The target is the tRNA threonylcarbamoyladenosine biosynthesis protein TsaE from Piscirickettsiaceae.

Target sequence: MTLNTALQIDLLEEADTTAVAQQFALQLVEEPMMAQGMMVYLEGDLGAGKSFFCRALIQTLLPGQRVKSPTYTLLESYETSVATLLHFDLYRLCDAEELEFLGVRDLLTPPYLALVEWPSKGEGYLEKADVLLQFKVDAHGRKLSISAQNMRAQYFVNKLTKKIGMELDNKASKQ

Starting minibinder sequence: EERLFLRIAKIMAQGDREEARRELKRLLKEEKNPEARSQLKGFIEAIKDPEKYKIISAFYRAAYRRFQRRERRRQ

Modelled complex:
């Protein structure tokens, strides 16, 4: 099976990003990728929606959880019995080697979900991505691309694509 | 915090949505810690939506089963 073209989604408003995060959360529960560790890289310019997506995803799984921004701490961690949820924001990382002092190797012990903003800043000190999220803002609006980086992630993304298609169909039938 | 997480996971693993709402409200009445109260309120509000309940309950049922497996291995 070859890696497929990315799932493309138009994000017209914040509620669209929240809906995608909810479907992503549902797929995480139905396909247990976190059991062996799941690396999710988020790419895009400042203000493109990366942090909003991460917050929406964490809050879907942990309602009422105060979500702290990892902008200055580089990492915020949320322990659950299913997996450790790790939210990295590496924008302010001075040297990728600093990730070793945070104990990244021990933190990336399965089961986990790692959401990594600005992943190129940590090159050489992170596990390879399973899924890549690319956020773009252009003249036509905000867009999100979701692509698998390996074969086990391809199954996850295929299922996610069906969920998002079904959700859009359900909304159309109710309007 | 870990104890609250496990109590919520048990509630989600053992009942339907209406039972979960009743049990969460019961816990909220007794809880004095502001952060724990905030989490309980978040759960109560979130599970009003059946689709959110589906996601949350599946996640917390898995969390509870994993916790139970860990306790068995310690023995």

All structures and binding effects described here are computed, and none has been tested experimentally.

Q: Can the binder change p.Ala62Gln be regarded as beneficial for engaging the target?

A: Yes, it is predicted to be beneficial, and it is kept. Ala62, in binder helix 4, only grazes target Val82. The longer, polar glutamine hydrogen-bonds to the backbone of target Val29, which probably explains the gain.

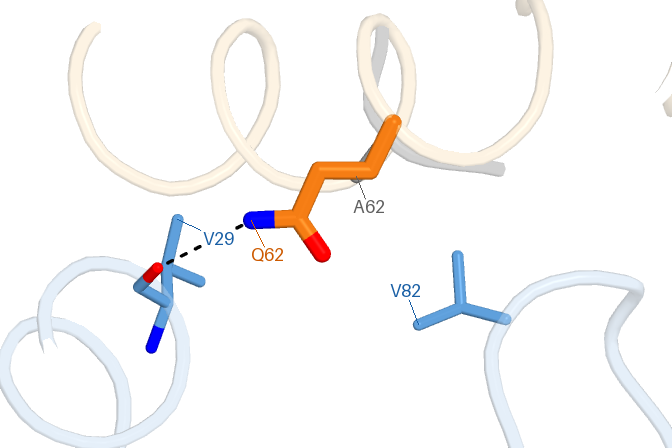
Close-up of p.Ala62Gln, with the old side chain gray, the new one orange and target Val29 and Val82 blue. Here and below, any dashes link polar atoms that lie close in one sampled model; the text goes by what most predictions agree on, which may be fewer bonds.

Q: How do p.Phe43Tyr and p.Ile56Val together rate for binding?

A: Harmful, the prediction suggests, so both are dropped. These positions, in helices 3 and 4, rest against target Pro63 before and after, but binder Tyr60 loses its hydrogen bond to the target Leu61 backbone. Either change might disturb the fit around the proline.

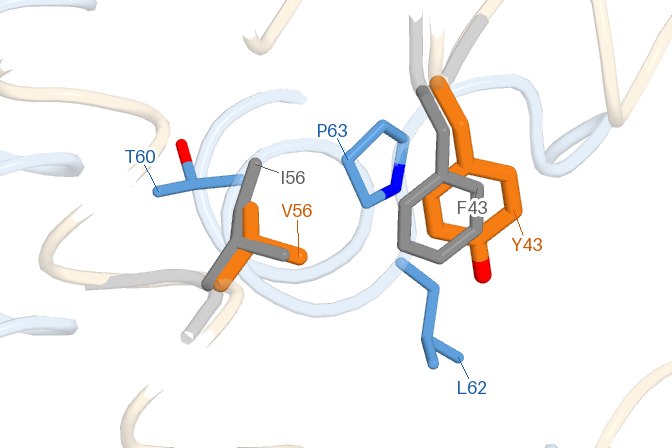
Changes p.Phe43Tyr and p.Ile56Val beside target Thr60, Leu62 and Pro63.

Q: Is p.Phe43Trp with p.Tyr60Phe affinity-enhancing, affinity-reducing or affinity-neutral?

A: Strongly affinity-reducing, as modelled, and neither is kept. The binder can no longer be placed reliably. Tryptophan may crowd target Pro63, while phenylalanine lacks the hydroxyl for bonding to target Leu61, but the two effects cannot be separated.

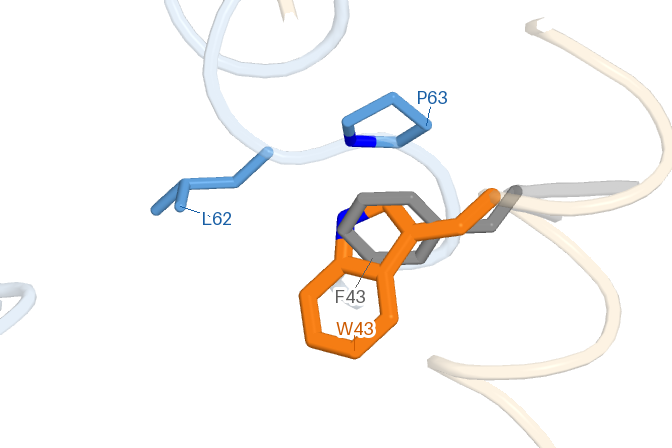
Change p.Phe43Trp beside target Leu62 and Pro63.

Q: What does p.Ile55Thr do to the binder's affinity?

A: It lowers predicted affinity sharply and is discarded. Ile55, in helix 4, nestles among target Gln22, Ala25, Leu26 and Thr60. With the smaller, polar threonine, no convincing complex emerges, suggesting that this site needs hydrophobic bulk.

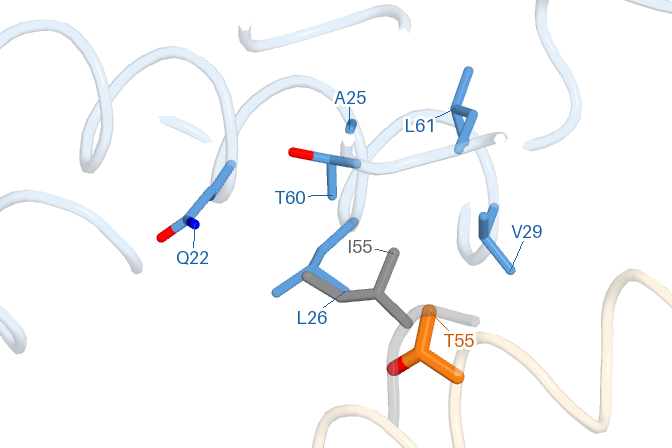
Change p.Ile55Thr among target Gln22, Ala25, Leu26 and Thr60.

Q: Can p.Phe5Gln, p.Glu51Ala, p.Ile55Val and p.Phe59Trp together be regarded as beneficial?

A: No, they are predicted to be detrimental, and the best design so far stands. Beforehand, binder Phe5 in helix 1 meets target Thr80, Glu51 has no lasting contact, Ile55 fills its site, and Phe59 lies against target Val29, Leu61, Thr80 and Val82. The variant's placement is uncertain, and no single change can be blamed.

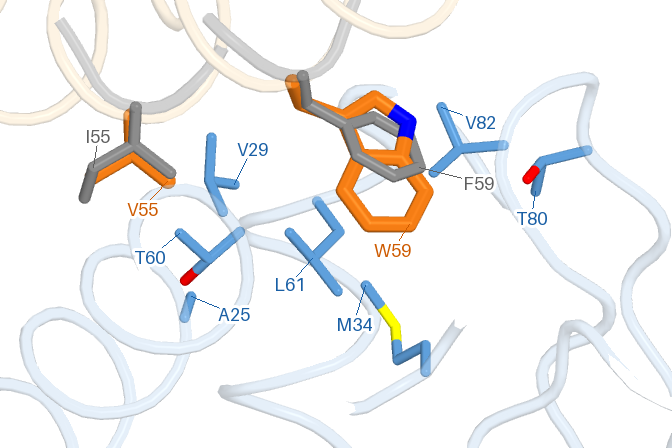
Changes p.Phe59Trp and p.Ile55Val among target Ala25, Val29, Leu61, Thr80 and Val82.

Q: How does p.Ile56Met rate for binding?

A: Very harmful, by prediction, so it is rejected. Binder Ile56 sits against target Pro63, whereas methionine leaves the binding arrangement unresolved. A flexible, unbranched chain may support this contact less well than a branched one.

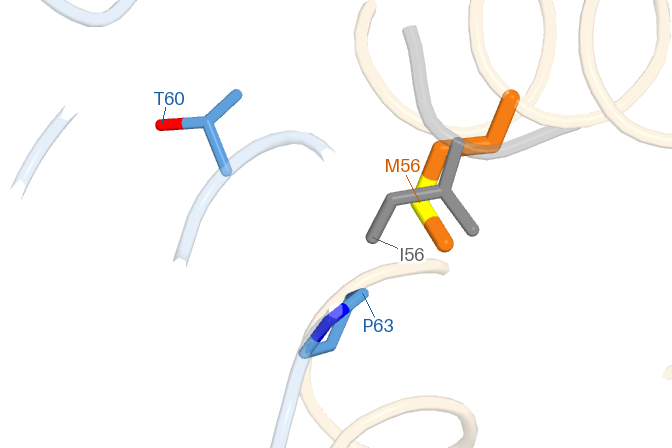
Change p.Ile56Met beside target Thr60 and Pro63.

Q: Is p.Arg66Tyr affinity-enhancing, affinity-reducing or affinity-neutral?

A: Affinity-neutral in the model, and it is not adopted. This helix 4 position trades a hydrogen bond to the target Ser81 backbone for packing against target Ser81 and Val82, while binder Ser38 gains a bond to the target Gly64 backbone. Gains and losses may cancel.

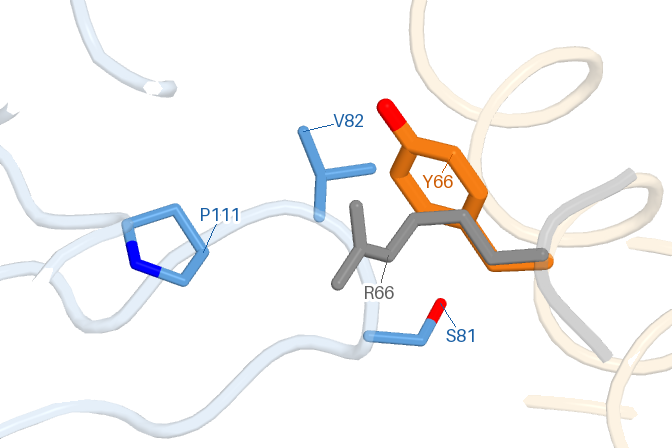
Change p.Arg66Tyr beside target Ser81, Val82 and Pro111.

Q: What does p.Lys54Arg do to affinity?

A: Nothing meaningful; predicted affinity holds steady, and lysine stays. From helix 4, arginine lies more fully against target Leu26, which lysine only brushes. Swapping one long, positive side chain for another seems to add little.

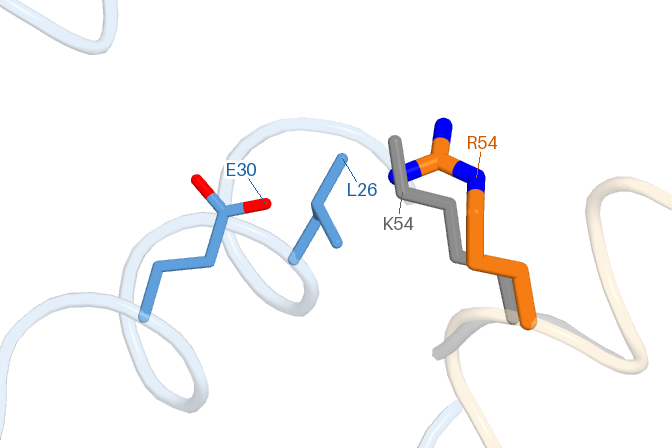
Change p.Lys54Arg beside target Leu26 and Glu30.

Q: Can p.Ala58Lys be regarded as beneficial?

A: Yes, it is expected to help binding and is carried forward. Ala58, in helix 4, hardly reaches target Val29. Lysine lays its hydrocarbon stem against that valine and forms a salt bridge with target Glu30, apparently suiting both neighbours. Binder Arg66 also gains contact with target Val82.

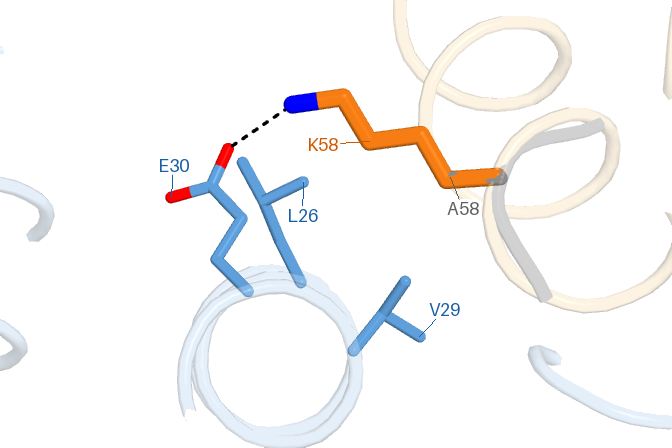
Change p.Ala58Lys beside target Leu26, Val29 and Glu30.

Q: How do p.Gly42Ala and p.Glu51Leu together rate for binding?

A: Beneficial, the prediction suggests, and both are kept. In helix 3, alanine's methyl group turns a glancing contact with target Pro63 into packing. In helix 4, Leu51 skims target Gln22, Gln23 and Leu26, where glutamate has no stable contact. Either could drive the gain, which comes despite losses: binder Lys58 now rests against target Glu30 without the salt bridge, and binder Phe5 and Arg66 lose their packing with target Thr80 and Val82, respectively.

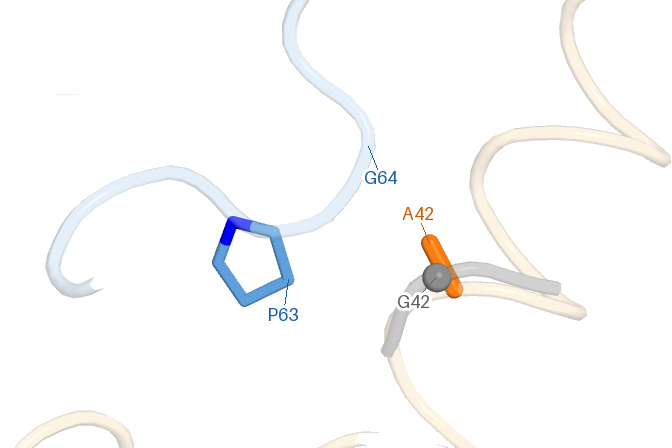
Change p.Gly42Ala beside target Pro63 and Gly64.

Q: Is p.Ala42Leu with p.Phe43Asn affinity-enhancing, affinity-reducing or affinity-neutral?

A: Strongly affinity-reducing, as computed, so both are dropped. Binder Ala42 and Phe43 both press on target Pro63, and the variant has no dependable placement. Leucine may be too bulky here, or asparagine too small and polar.

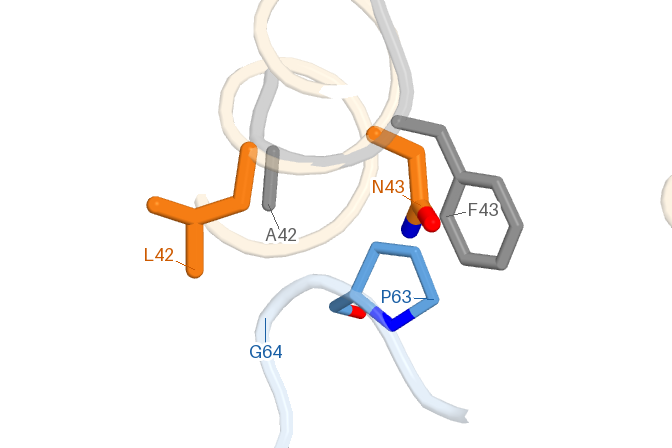
Changes p.Ala42Leu and p.Phe43Asn, overlaid on the earlier design's pose, beside target Pro63 and Gly64.

Q: What do p.Phe43Ala and p.Lys54Arg together do to affinity?

A: They lower predicted affinity, and neither is kept. Binder Arg54 keeps the contact with target Leu26 and adds a salt bridge to target Glu30, but Ala43 scarcely reaches target Pro63. Since p.Lys54Arg alone is neutral in an earlier step, the missing ring is the likelier cause.

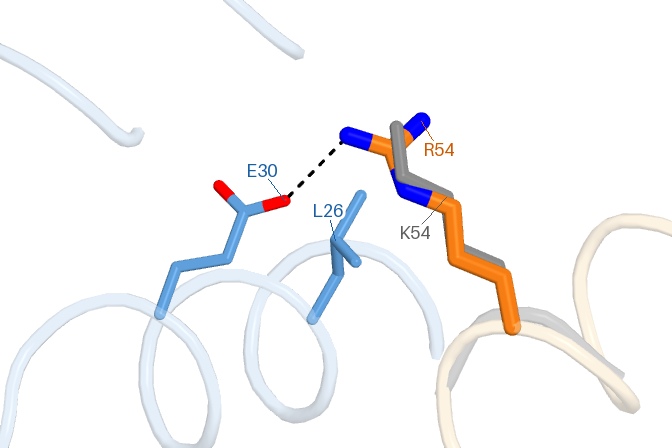
Change p.Lys54Arg with target Leu26 and Glu30.

Q: Can p.Ser38Arg with p.Ile56Leu be regarded as beneficial?

A: Yes, the pair is predicted to be beneficial and joins the best design so far. Position 38, in helix 3, has no lasting target contact either way. Binder Leu56 retains target Pro63 and also reaches target Leu61, making it the more plausible contributor, though it is not tested alone. Binder Phe5 gains contact with target Leu62 and Thr80, while binder Arg66 loses its bond to target Ser81.

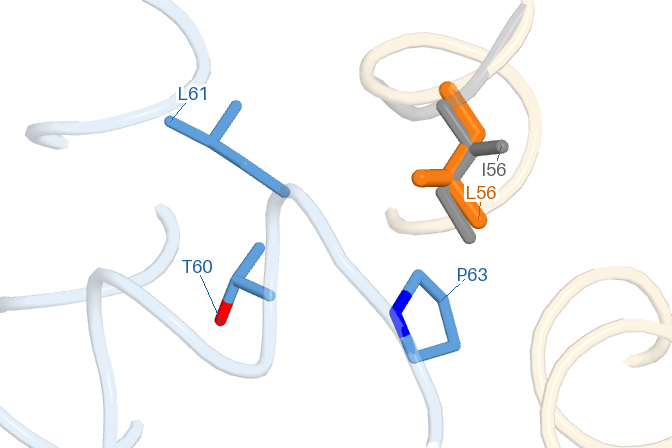
Change p.Ile56Leu beside target Thr60, Leu61 and Pro63.

Q: How does p.Phe43Ala alone rate for binding?

A: Very harmful, by prediction, so phenylalanine stays. Contact with target Pro63 dwindles, binder Phe5 leaves target Leu62, and binder Tyr60 loses its bond to target Leu61. The ring appears both to cover the proline and to steady nearby contacts.

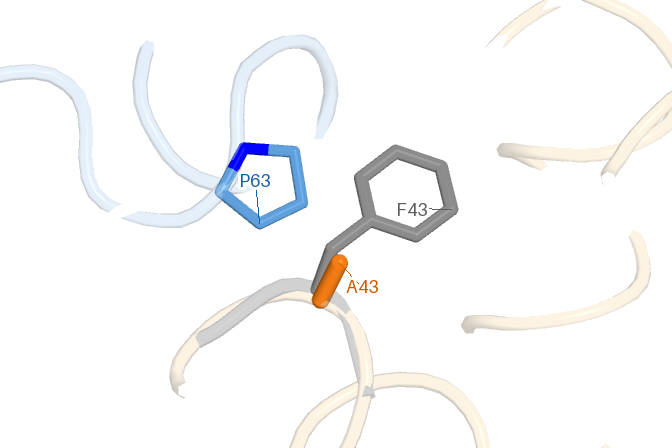
Change p.Phe43Ala beside target Pro63.

Q: Are p.Glu35Thr, p.Lys58Asp, p.Phe59Tyr and p.Tyr60Glu together affinity-enhancing, affinity-reducing or affinity-neutral?

A: Strongly affinity-reducing in the model, and all are discarded. In helix 3, position 35 loses faint contacts with target Gly64 and Arg66. Binder Asp58 keeps target Val29 but leaves target Glu30, perhaps through charge repulsion, and binder Glu60 loses tyrosine's bond to target Leu61. Binder Tyr59 preserves the ring's packing and adds a hydrogen bond to target Thr80, while contacts around target Ser81 rearrange. The losses at binder positions 58 and 60 are plausible causes, but neither is isolated.

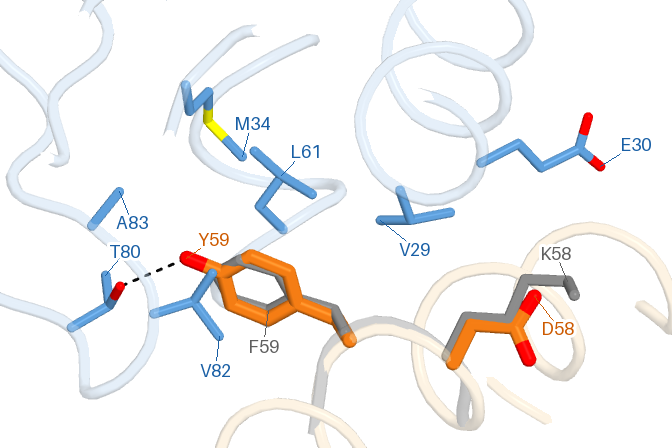
Changes p.Phe59Tyr and p.Lys58Asp among target Val29, Glu30, Leu61, Thr80 and Val82.

Q: What do p.Arg3Asn, p.Arg26Glu, p.Lys52Leu and p.Ala63Gly together do to affinity?

A: They raise predicted affinity, and all are kept. Binder positions 3, in a loop, and 26, in helix 2, make no stable target contact before or after. In helix 4, Leu52 settles against target Gln22, which lysine only grazes. Binder Gly63 loses alanine's backbone hydrogen bond to target Ser81, but binder Phe5 now packs against that serine and binder Arg66 bonds to its backbone again. The contacts do not single out the change responsible.

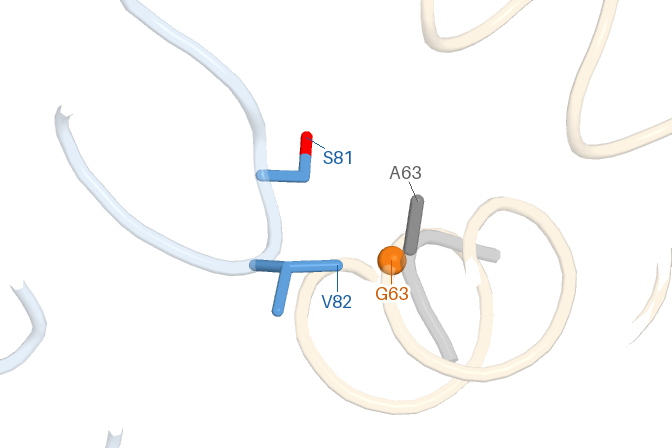
Change p.Ala63Gly beside target Ser81 and Val82.

This step yields the best design overall, predicted to bind far better than the start. It carries p.Arg3Asn, p.Arg26Glu, p.Ser38Arg, p.Gly42Ala, p.Glu51Leu, p.Lys52Leu, p.Ile56Leu, p.Ala58Lys, p.Ala62Gln and p.Ala63Gly.

Final sequence: EENLFLRIAKIMAQGDREEARRELKELLKEEKNPEARRQLKAFIEAIKDPLLYKILSKFYRQGYRRFQRRERRRQ

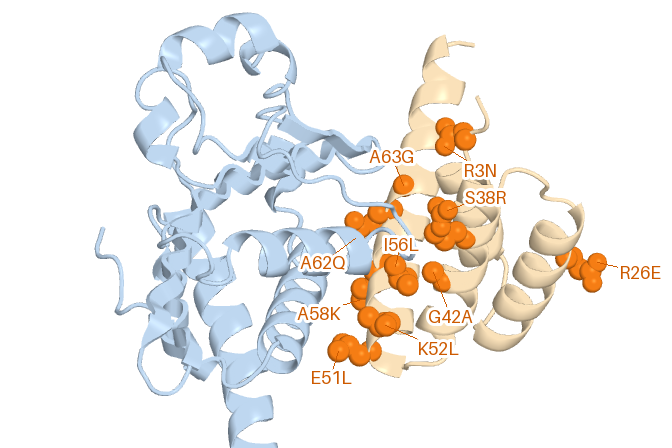
The whole final complex, with the target pale blue, the binder pale orange and side chains that differ from the start as orange spheres.

Against this target, the predictions favor a hydrophobic face built mainly from binder helices 3 and 4. Target Pro63 is best surrounded by the binder's aromatic Phe43, small Ala42 and Ala46, and branched Leu56. Binder Ile55 supplies nonpolar bulk beside target Ala25 and Leu26, and binder Phe59 sets a ring among target Val29, Leu61, Thr80 and Val82. Binder Phe5 and Leu52 extend this packing.

Around that face, the predictions favor hydrogen-bond donors that reach the target backbone: binder Tyr60, Gln62 and Arg66 pair with target Leu61, Val29 and Ser81, respectively, although tyrosine does about as well at 66. Long, positive side chains at binder positions 54 and 58 suit target Leu26, Val29 and Glu30. The clearest things to avoid in the binder are alanine at 43, threonine at 55 and methionine at 56. Other replacements for Phe43, replacing Tyr60, leucine at 42 and a negative charge at 58 also look unfavorable, though that evidence comes only from combined changes.